# Varying a minibinder against a Filimonas response regulator receiver domain

Target sequence: MLEKPYRLGIIDDDQVYQLILKKTFERTQPGKSVLQFFNGEEAIDFFKSCTIPVHELPDVLLVDINMPYMNGWQFLEALELLSFAHEYNPDIHIISSSPANEDIALAHQYRRVTSYIVKPITKDKLASIIAKA

Starting binder, 65 residues: SVTYEMVQRMLREARDEYAETRRRLREAEAAGAPEEEQEALRRTLVQLHDFMGFTKNVLAEMAAQ

This is the structural model for those sequences.
């Protein structure tokens, strides 16, 4: 079996946060790359292109909610419509600046969402979600 | 592209939020606020401290390039 190159995928429009997350991940996961998208449409278009085989796609997705145009909720819905959706079962974690109970409850209505994380994610939490996948 | 100044700004914002959260915790402790409120503030401080550490590491790496 080939070693999986992408453990983590991040969909978030905050460029600075994306850089910090990438650097944190690379320090804890040597030899692995993070797959990064700065909006939901970019991520969906990339997945549809099949540039990366399904078995090499990330085991864990961090998905920001508040993105322009295609928000995190719309991204989650689009992910279910991929032709290979039945074969691709990542752990999906919502990340958001909002601690509101309504947003947390909404996240858990999406059956593929594993958890809701209020920004910023800690090193220990990031390591935990990577290890459990 | 992400610049050193952009990362510095994010660190500064996190430091400001940390200081504000610490003030809120001290006030909550002095007022005898419910323990779950105090614990939530302590968890936020842990989150911000951890994030500040990561951000400082990124800045150090950028400065070395």
């Amino acid at each position: 079996m080939l070693e999986k190159p992408y453990r983590l995928g991040i969909i978030d429009d905050d460029q600075v946060y994306q850089l910090i997350l990438k650097k944190t991940f690379e320090r804890t996961q040597p030899g692995k790359s993070v797959l990064q998208f700065f909006n939901g449409e970019e991520a969906i278009d990339f997945f549809k292109s099949c540039t990366i085989p399904v078995h090499e796609l990330p085991d864990v997705l961090l998905v920001d909610i508040n993105m322009p145009y295609m928000n995190g909720w719309q991204f989650l819905e689009a992910l279910e419509l991929l032709s290979f959706a039945h074969e691709y079962n990542p752990d999906i974690h919502i990340i958001s600046s909002s601690p509101a109970n309504e947003d947390i409850a909404l996240a858990h209505q999406y059956r593929r969402v594993t958890s809701y994380i209020v920004k910023p994610i800690t090193k220990d939490k990031l390591a935990s979600i990577i290890a459990k996948a | 592209s992400v610049t050193y100044e952009m990362v510095q700004r994010m660190l500064r914002e996190a430091r400001d939020e940390y200081a504000e959260t610490r003030r809120r915790l001290r006030e909550a402790e002095a007022a005898g606020a419910p323990e779950e409120e105090q614990e939530a503030l302590r968890r936020t401080l842990v989150q911000l401290h951890d994030f500040m550490g990561f951000t400082k590491n990124v800045l150090a790496e950028m400065a070395a390039q």

The target was a response regulator receiver domain-containing protein from Filimonas. All structures and outcomes described here were computed, and none was measured.

The site comprised a helical face of the target, including Val16, Tyr17, Leu19, Ile20, Lys23, Thr24 and Arg27, and an adjacent stretch from Val118 to Lys123. The binder met it mainly with its second helix, while its N-terminus and first helix lay near target Val16. Each variant was built on the working design, the best one so far, and compared with it.

## Variant 1

Changing Val2 to Ile, Asp50 to Met and Phe51 to Tyr reduced predicted binding. In the binder's second helix, Asp50 had hydrogen-bonded to the backbone of target Lys123, and Phe51 had packed against target Tyr17, Ile20 and Pro120. Methionine cannot match that bond, and tyrosine brings a hydroxyl to a largely nonpolar patch. Either could have mattered, but the variant had no reliable placement to inspect.

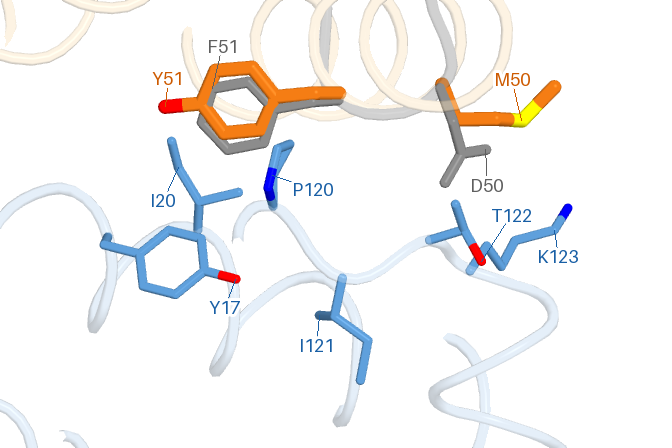
Asp50 to Met and Phe51 to Tyr, overlaid on the earlier pose near target Tyr17, Ile20 and Lys123, with old side chains gray, new ones orange and target residues blue. Only one of the repeated predictions is pictured each time, with dashes for its possible hydrogen bonds; some don't hold up in repeat predictions, and the text doesn't count them.

## Variant 2

With Gln47 to Leu, Asn57 to Trp and Val58 to Ile, predicted binding went down. Binder Gln47 had hydrogen-bonded to the backbone of target Val118 and Pro120, which a leucine side chain cannot do. The other substitutions added bulk beside target Arg27 and Ile20. The new pose was uncertain, and the cause stayed open.

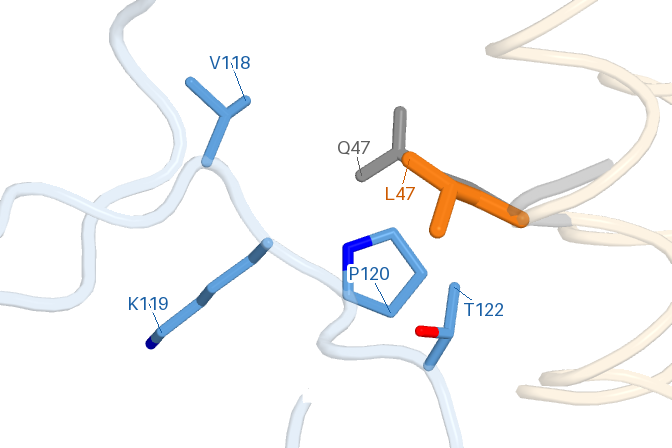
Gln47 to Leu, overlaid on the earlier pose beside target Val118, Pro120 and Thr122.

## Variant 3

The complex bearing Val7 to Leu, Asp50 to Leu and Phe51 to Tyr was predicted to be looser than the working design's. Binder Val7, in the first helix, had only grazed target Val16 and Leu19. As in variant 1, a nonpolar residue at 50 came with tyrosine at 51 and no dependable pose emerged, leaving their effects entangled.

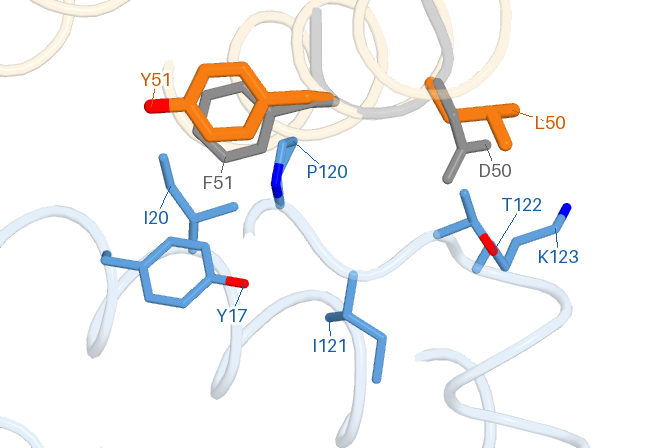
Phe51 to Tyr and Asp50 to Leu, overlaid on the earlier pose near target Tyr17, Pro120 and Lys123.

## Variant 4

In this binder, Ser1 to Ala, Met6 to Trp and Phe51 to Val lowered computed binding. Ser1 had brushed target Gln15, and Met6 had rested on target Val16. Tryptophan may have crowded that spot, or valine may have been too short to span Phe51's patch. The model could not settle on a pose.

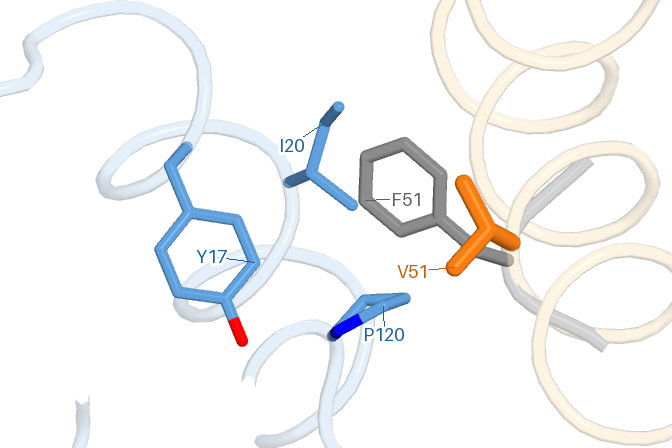
Phe51 to Val, overlaid on the earlier pose against target Tyr17, Ile20 and Pro120.

## Variant 5

The predicted effect of Asp50 to Thr, Phe54 to Asp and Glu61 to Trp was to weaken binding. Binder Phe54 had packed on target Thr24 and Lys123, and Glu61 had formed a salt bridge with target Lys23. Exchanging a packing ring for a charge, and a paired charge for a ring, plausibly hurt, although no trustworthy pose showed how.

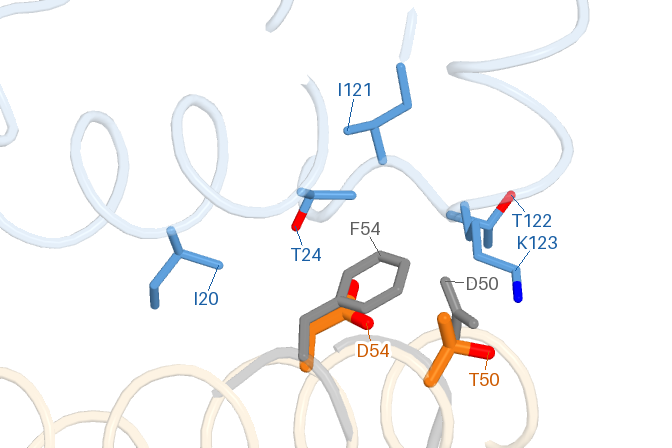
Phe54 to Asp and Asp50 to Thr, overlaid on the earlier pose near target Thr24, Thr122 and Lys123.

## Variant 6

After Phe54 to His, Thr55 to Val and Val58 to Arg, modelled binding fell. Binder Thr55 had touched target Ile20, while Val58 had sat against target Leu19, Ile20 and Lys23. Arginine would bring a long, positive side chain to nonpolar residues and a like charge. This remained an inference, since the placement was unreliable.

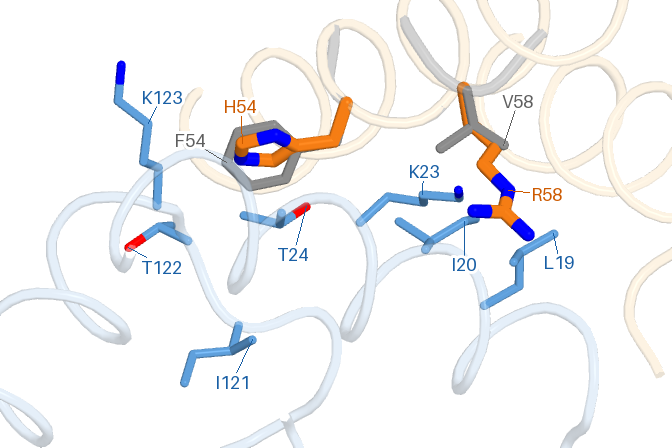
Phe54 to His and Val58 to Arg, overlaid on the earlier pose near target Leu19, Ile20, Lys23 and Thr24.

## Variant 7

The complex with Asp50 to Gln alone was expected to be looser than the working design's. This substitution was enough to leave the pose in doubt. Glutamine can hydrogen-bond, but it is longer and neutral, so the short, charged aspartate probably suited target Thr122 and the Lys123 backbone better.

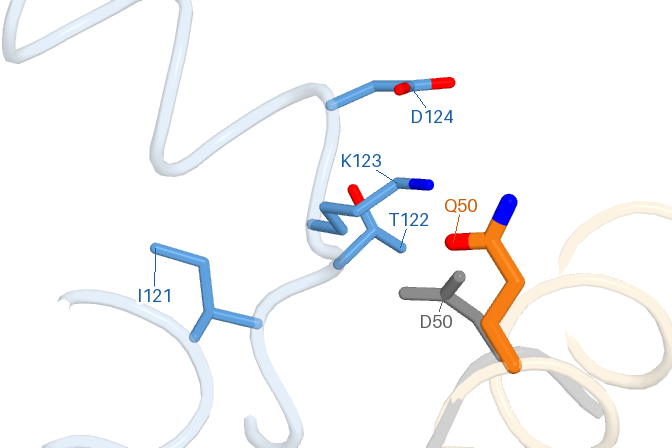
Asp50 to Gln beside target Ile121, Thr122, Lys123 and Asp124.

## Variant 8

Together, Val2 to Phe, Met10 to Lys and Asp50 to Asn reduced predicted binding. Binder Val2 had packed on target Gln15, Val16 and Leu19, and Met10 on target Val16 and Ile20. Asparagine kept aspartate's size without its charge, but with two other substitutions and no clear pose, the importance of that charge was unresolved.

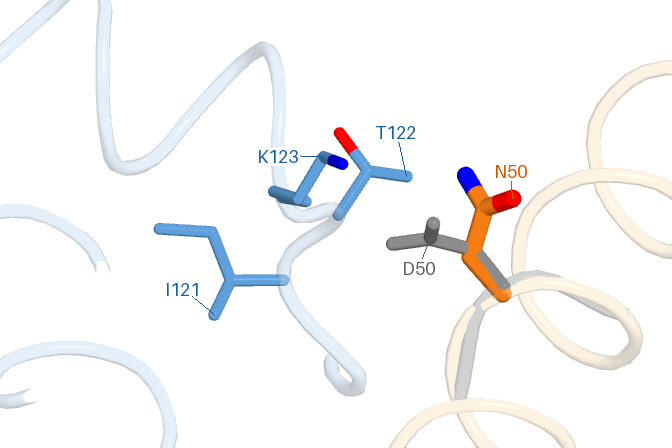
Asp50 to Asn, overlaid on the earlier pose beside target Thr122 and Lys123.

## Variant 9

What Asp50 to Gln, Thr55 to Ile and Asn57 to Gln did to predicted binding was lower it. The pose was again uncertain. Gln50 had already been unfavorable alone, and larger binder side chains facing target Ile20 and Arg27 did not make up for it.

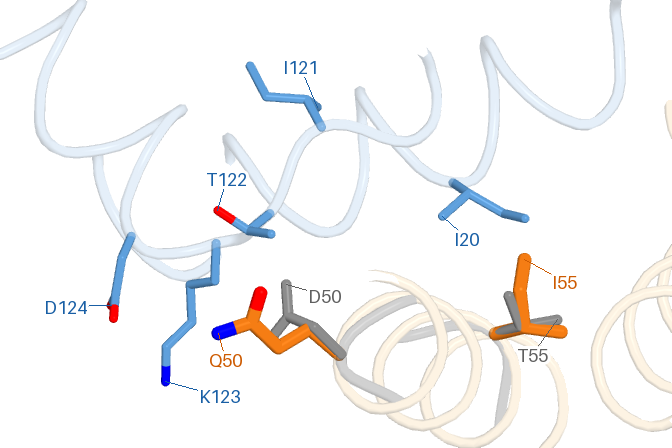
Asp50 to Gln and Thr55 to Ile, overlaid on the earlier pose near target Ile20, Thr122 and Lys123.

## Variant 10

With Met10 to Ala, Phe51 to Leu and Met62 to Gln, predicted binding rose sharply. Binder Ala10 gave up target Ile20 and only grazed Val16. Leu51 still packed on target Ile20 and Pro120, though not on Tyr17 in this model. Gln62 lightly touched target Leu19, where methionine had made no consistent contact.

These mostly reduced contacts did not explain the gain. Smaller side chains may have let the helices seat better, but no substitution could be credited alone. All three entered the working design.

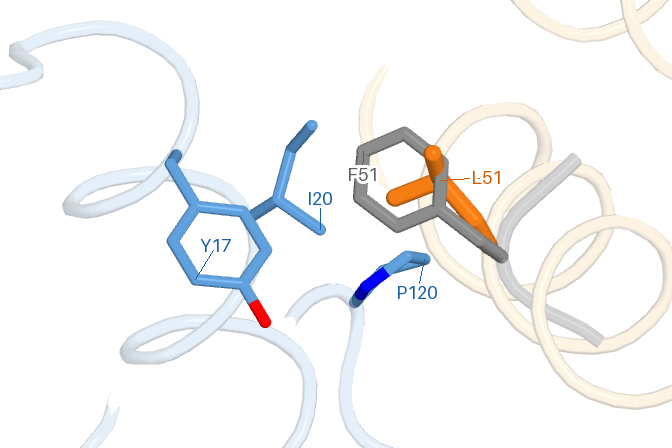
Phe51 to Leu beside target Tyr17, Ile20 and Pro120.

## Variant 11

The complex carrying Val2 to Ile, Asn57 to Glu and Glu61 to Leu was predicted to be much looser than the new working design's. Binder Glu61 had by now formed salt bridges with both target Lys23 and Arg27. Leucine can make neither, a plausible cost that Glu57 did not offset, though no reliable pose was available to confirm it.

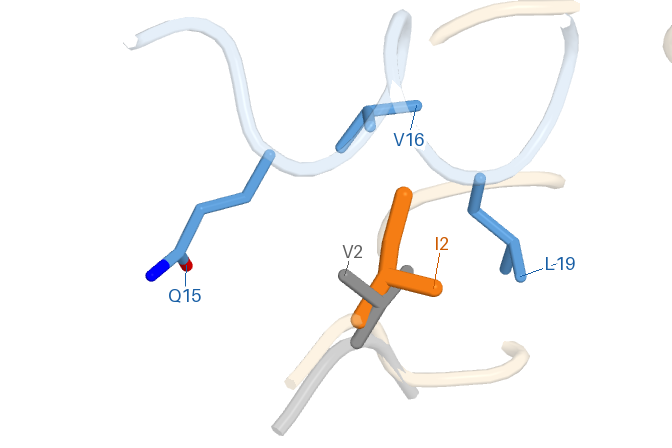
Val2 to Ile, overlaid on the earlier pose near target Gln15, Val16 and Leu19.

## Variant 12

In this binder, Ala10 to Tyr, Asp50 to Ile and Glu61 to Ile greatly reduced computed binding. The substitutions put a large ring near target Val16 and removed the carboxylates that had engaged the target's Lys123 backbone, Lys23 and Arg27. The pose became doubtful, consistent with those sites needing polar partners.

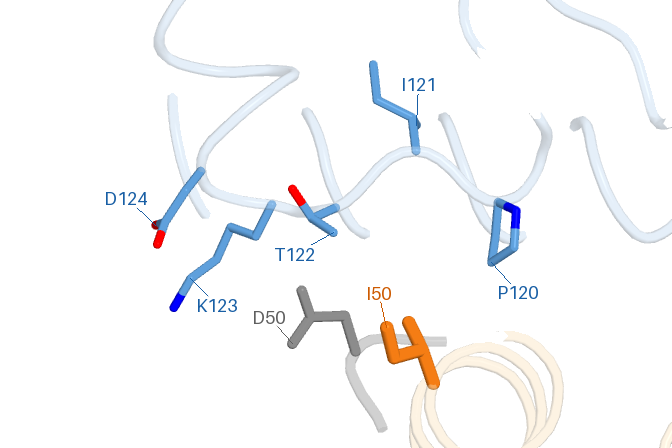
Asp50 to Ile beside target Pro120, Thr122 and Lys123.

## Variant 13

The predicted effect of Leu51 to Gln alone was a large loss of binding. Binder Leu51 had packed on target Ile20 and Pro120, and without it no convincing pose formed. Glutamine is similar in size, so the likely problem was burying a polar amide against nonpolar surface.

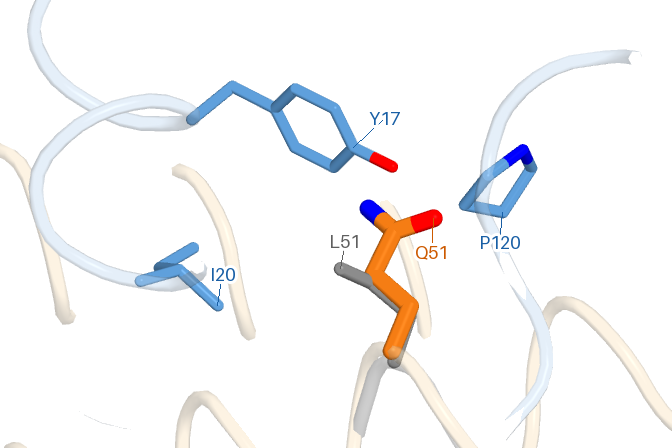
Leu51 to Gln, overlaid on the earlier pose against target Tyr17, Ile20 and Pro120.

## Variant 14

With Asn57 to Asp alone, predicted binding went up. Binder Asn57 had packed against target Arg27, and aspartate kept that contact while adding a salt bridge. The two side chains have nearly the same shape, so the gain probably came from charge. Asp57 joined the working design.

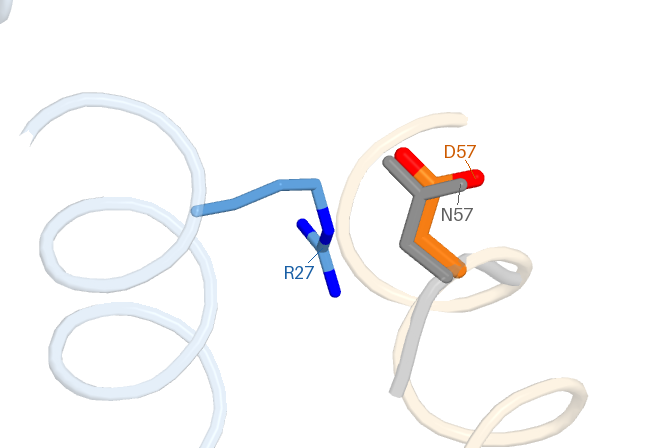
Asn57 to Asp beside target Arg27.

## Variant 15

The complex bearing Ala10 to Arg, Leu51 to Phe and Phe54 to Met was predicted to be tighter than the working design's. Where binder Ala10 had only grazed target Val16, arginine packed on it and formed a salt bridge with target Asp14. The restored Phe51 contacted target Tyr17, Ile20 and Pro120, as Leu51 had in the latest model. Met54 kept Phe54's contacts with target Ile20, Thr24 and Lys123.

The new charge pair was the most visible difference, but its contribution was not isolated. All three substitutions were carried forward.

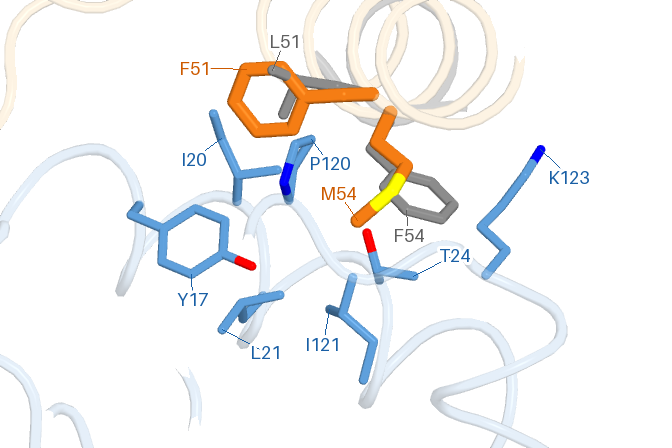
Phe54 to Met and Leu51 to Phe among target Tyr17, Ile20, Thr24, Pro120 and Lys123.

## Variant 16

Together, Val7 to Ala, Phe51 to Gln and Gln62 to Arg cut predicted binding sharply. The binder took a different pose, in which none of these positions held a consistent target contact. Val7 and Gln62 had been marginal contacts, whereas Phe51 had covered target Tyr17, Ile20 and Pro120. Given variant 13, glutamine at 51 was the likeliest cause.

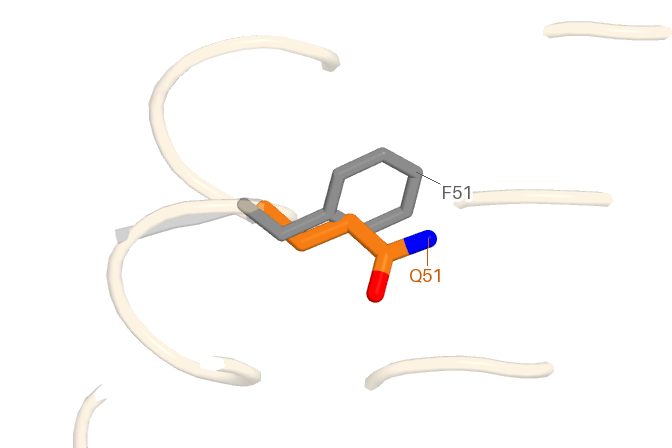
Phe51 to Gln, with the earlier binder overlaid on the new pose and no target residue near enough to draw.

## The resulting design

The best design was variant 15: SVTYEMVQRRLREARDEYAETRRRLREAEAAGAPEEEQEALRRTLVQLHDFMGMTKDVLAEQAAQ

It differed from the start by Met10 to Arg, Phe54 to Met, Asn57 to Asp and Met62 to Gln. Its predicted binding was far better, and its interface was modelled with confidence. In this model, binder Asp57 met target Arg27 through packing and a backbone hydrogen bond, so the salt bridge seen in variant 14 was not a constant feature.

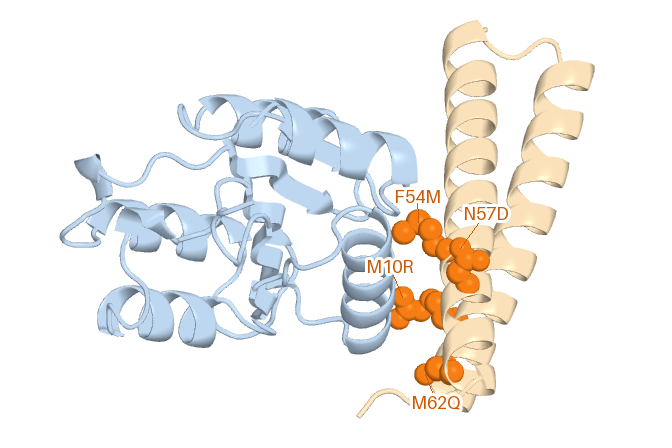
The final complex, with the target pale blue, the binder pale orange and side chains that differ from the start as orange spheres.

## What the target wants from a binder

The predictions favored a nonpolar center around target Ile20. Binder position 51 did well with Phe or Leu, and 54 with Met or Phe. Thr55 and Val58 completed this patch, while Val2 and Met6 covered target Val16.

Around that center, they favored matched polar groups on the binder: Asp50 at the backbone of target Lys123, and Asp57 beside target Arg27. The best design also had Gln47 at the backbone of target Val118 and Pro120, Glu61 facing target Lys23 and Arg27, and Arg10 facing target Asp14, though these three were never tested singly.

The clearest things to avoid were glutamine at binder position 51 or 50, each predicted to weaken binding by itself. Every other replacement of Asp50, and every nonpolar replacement of Gln47 or Glu61, also fared worse, but always in combination with other substitutions.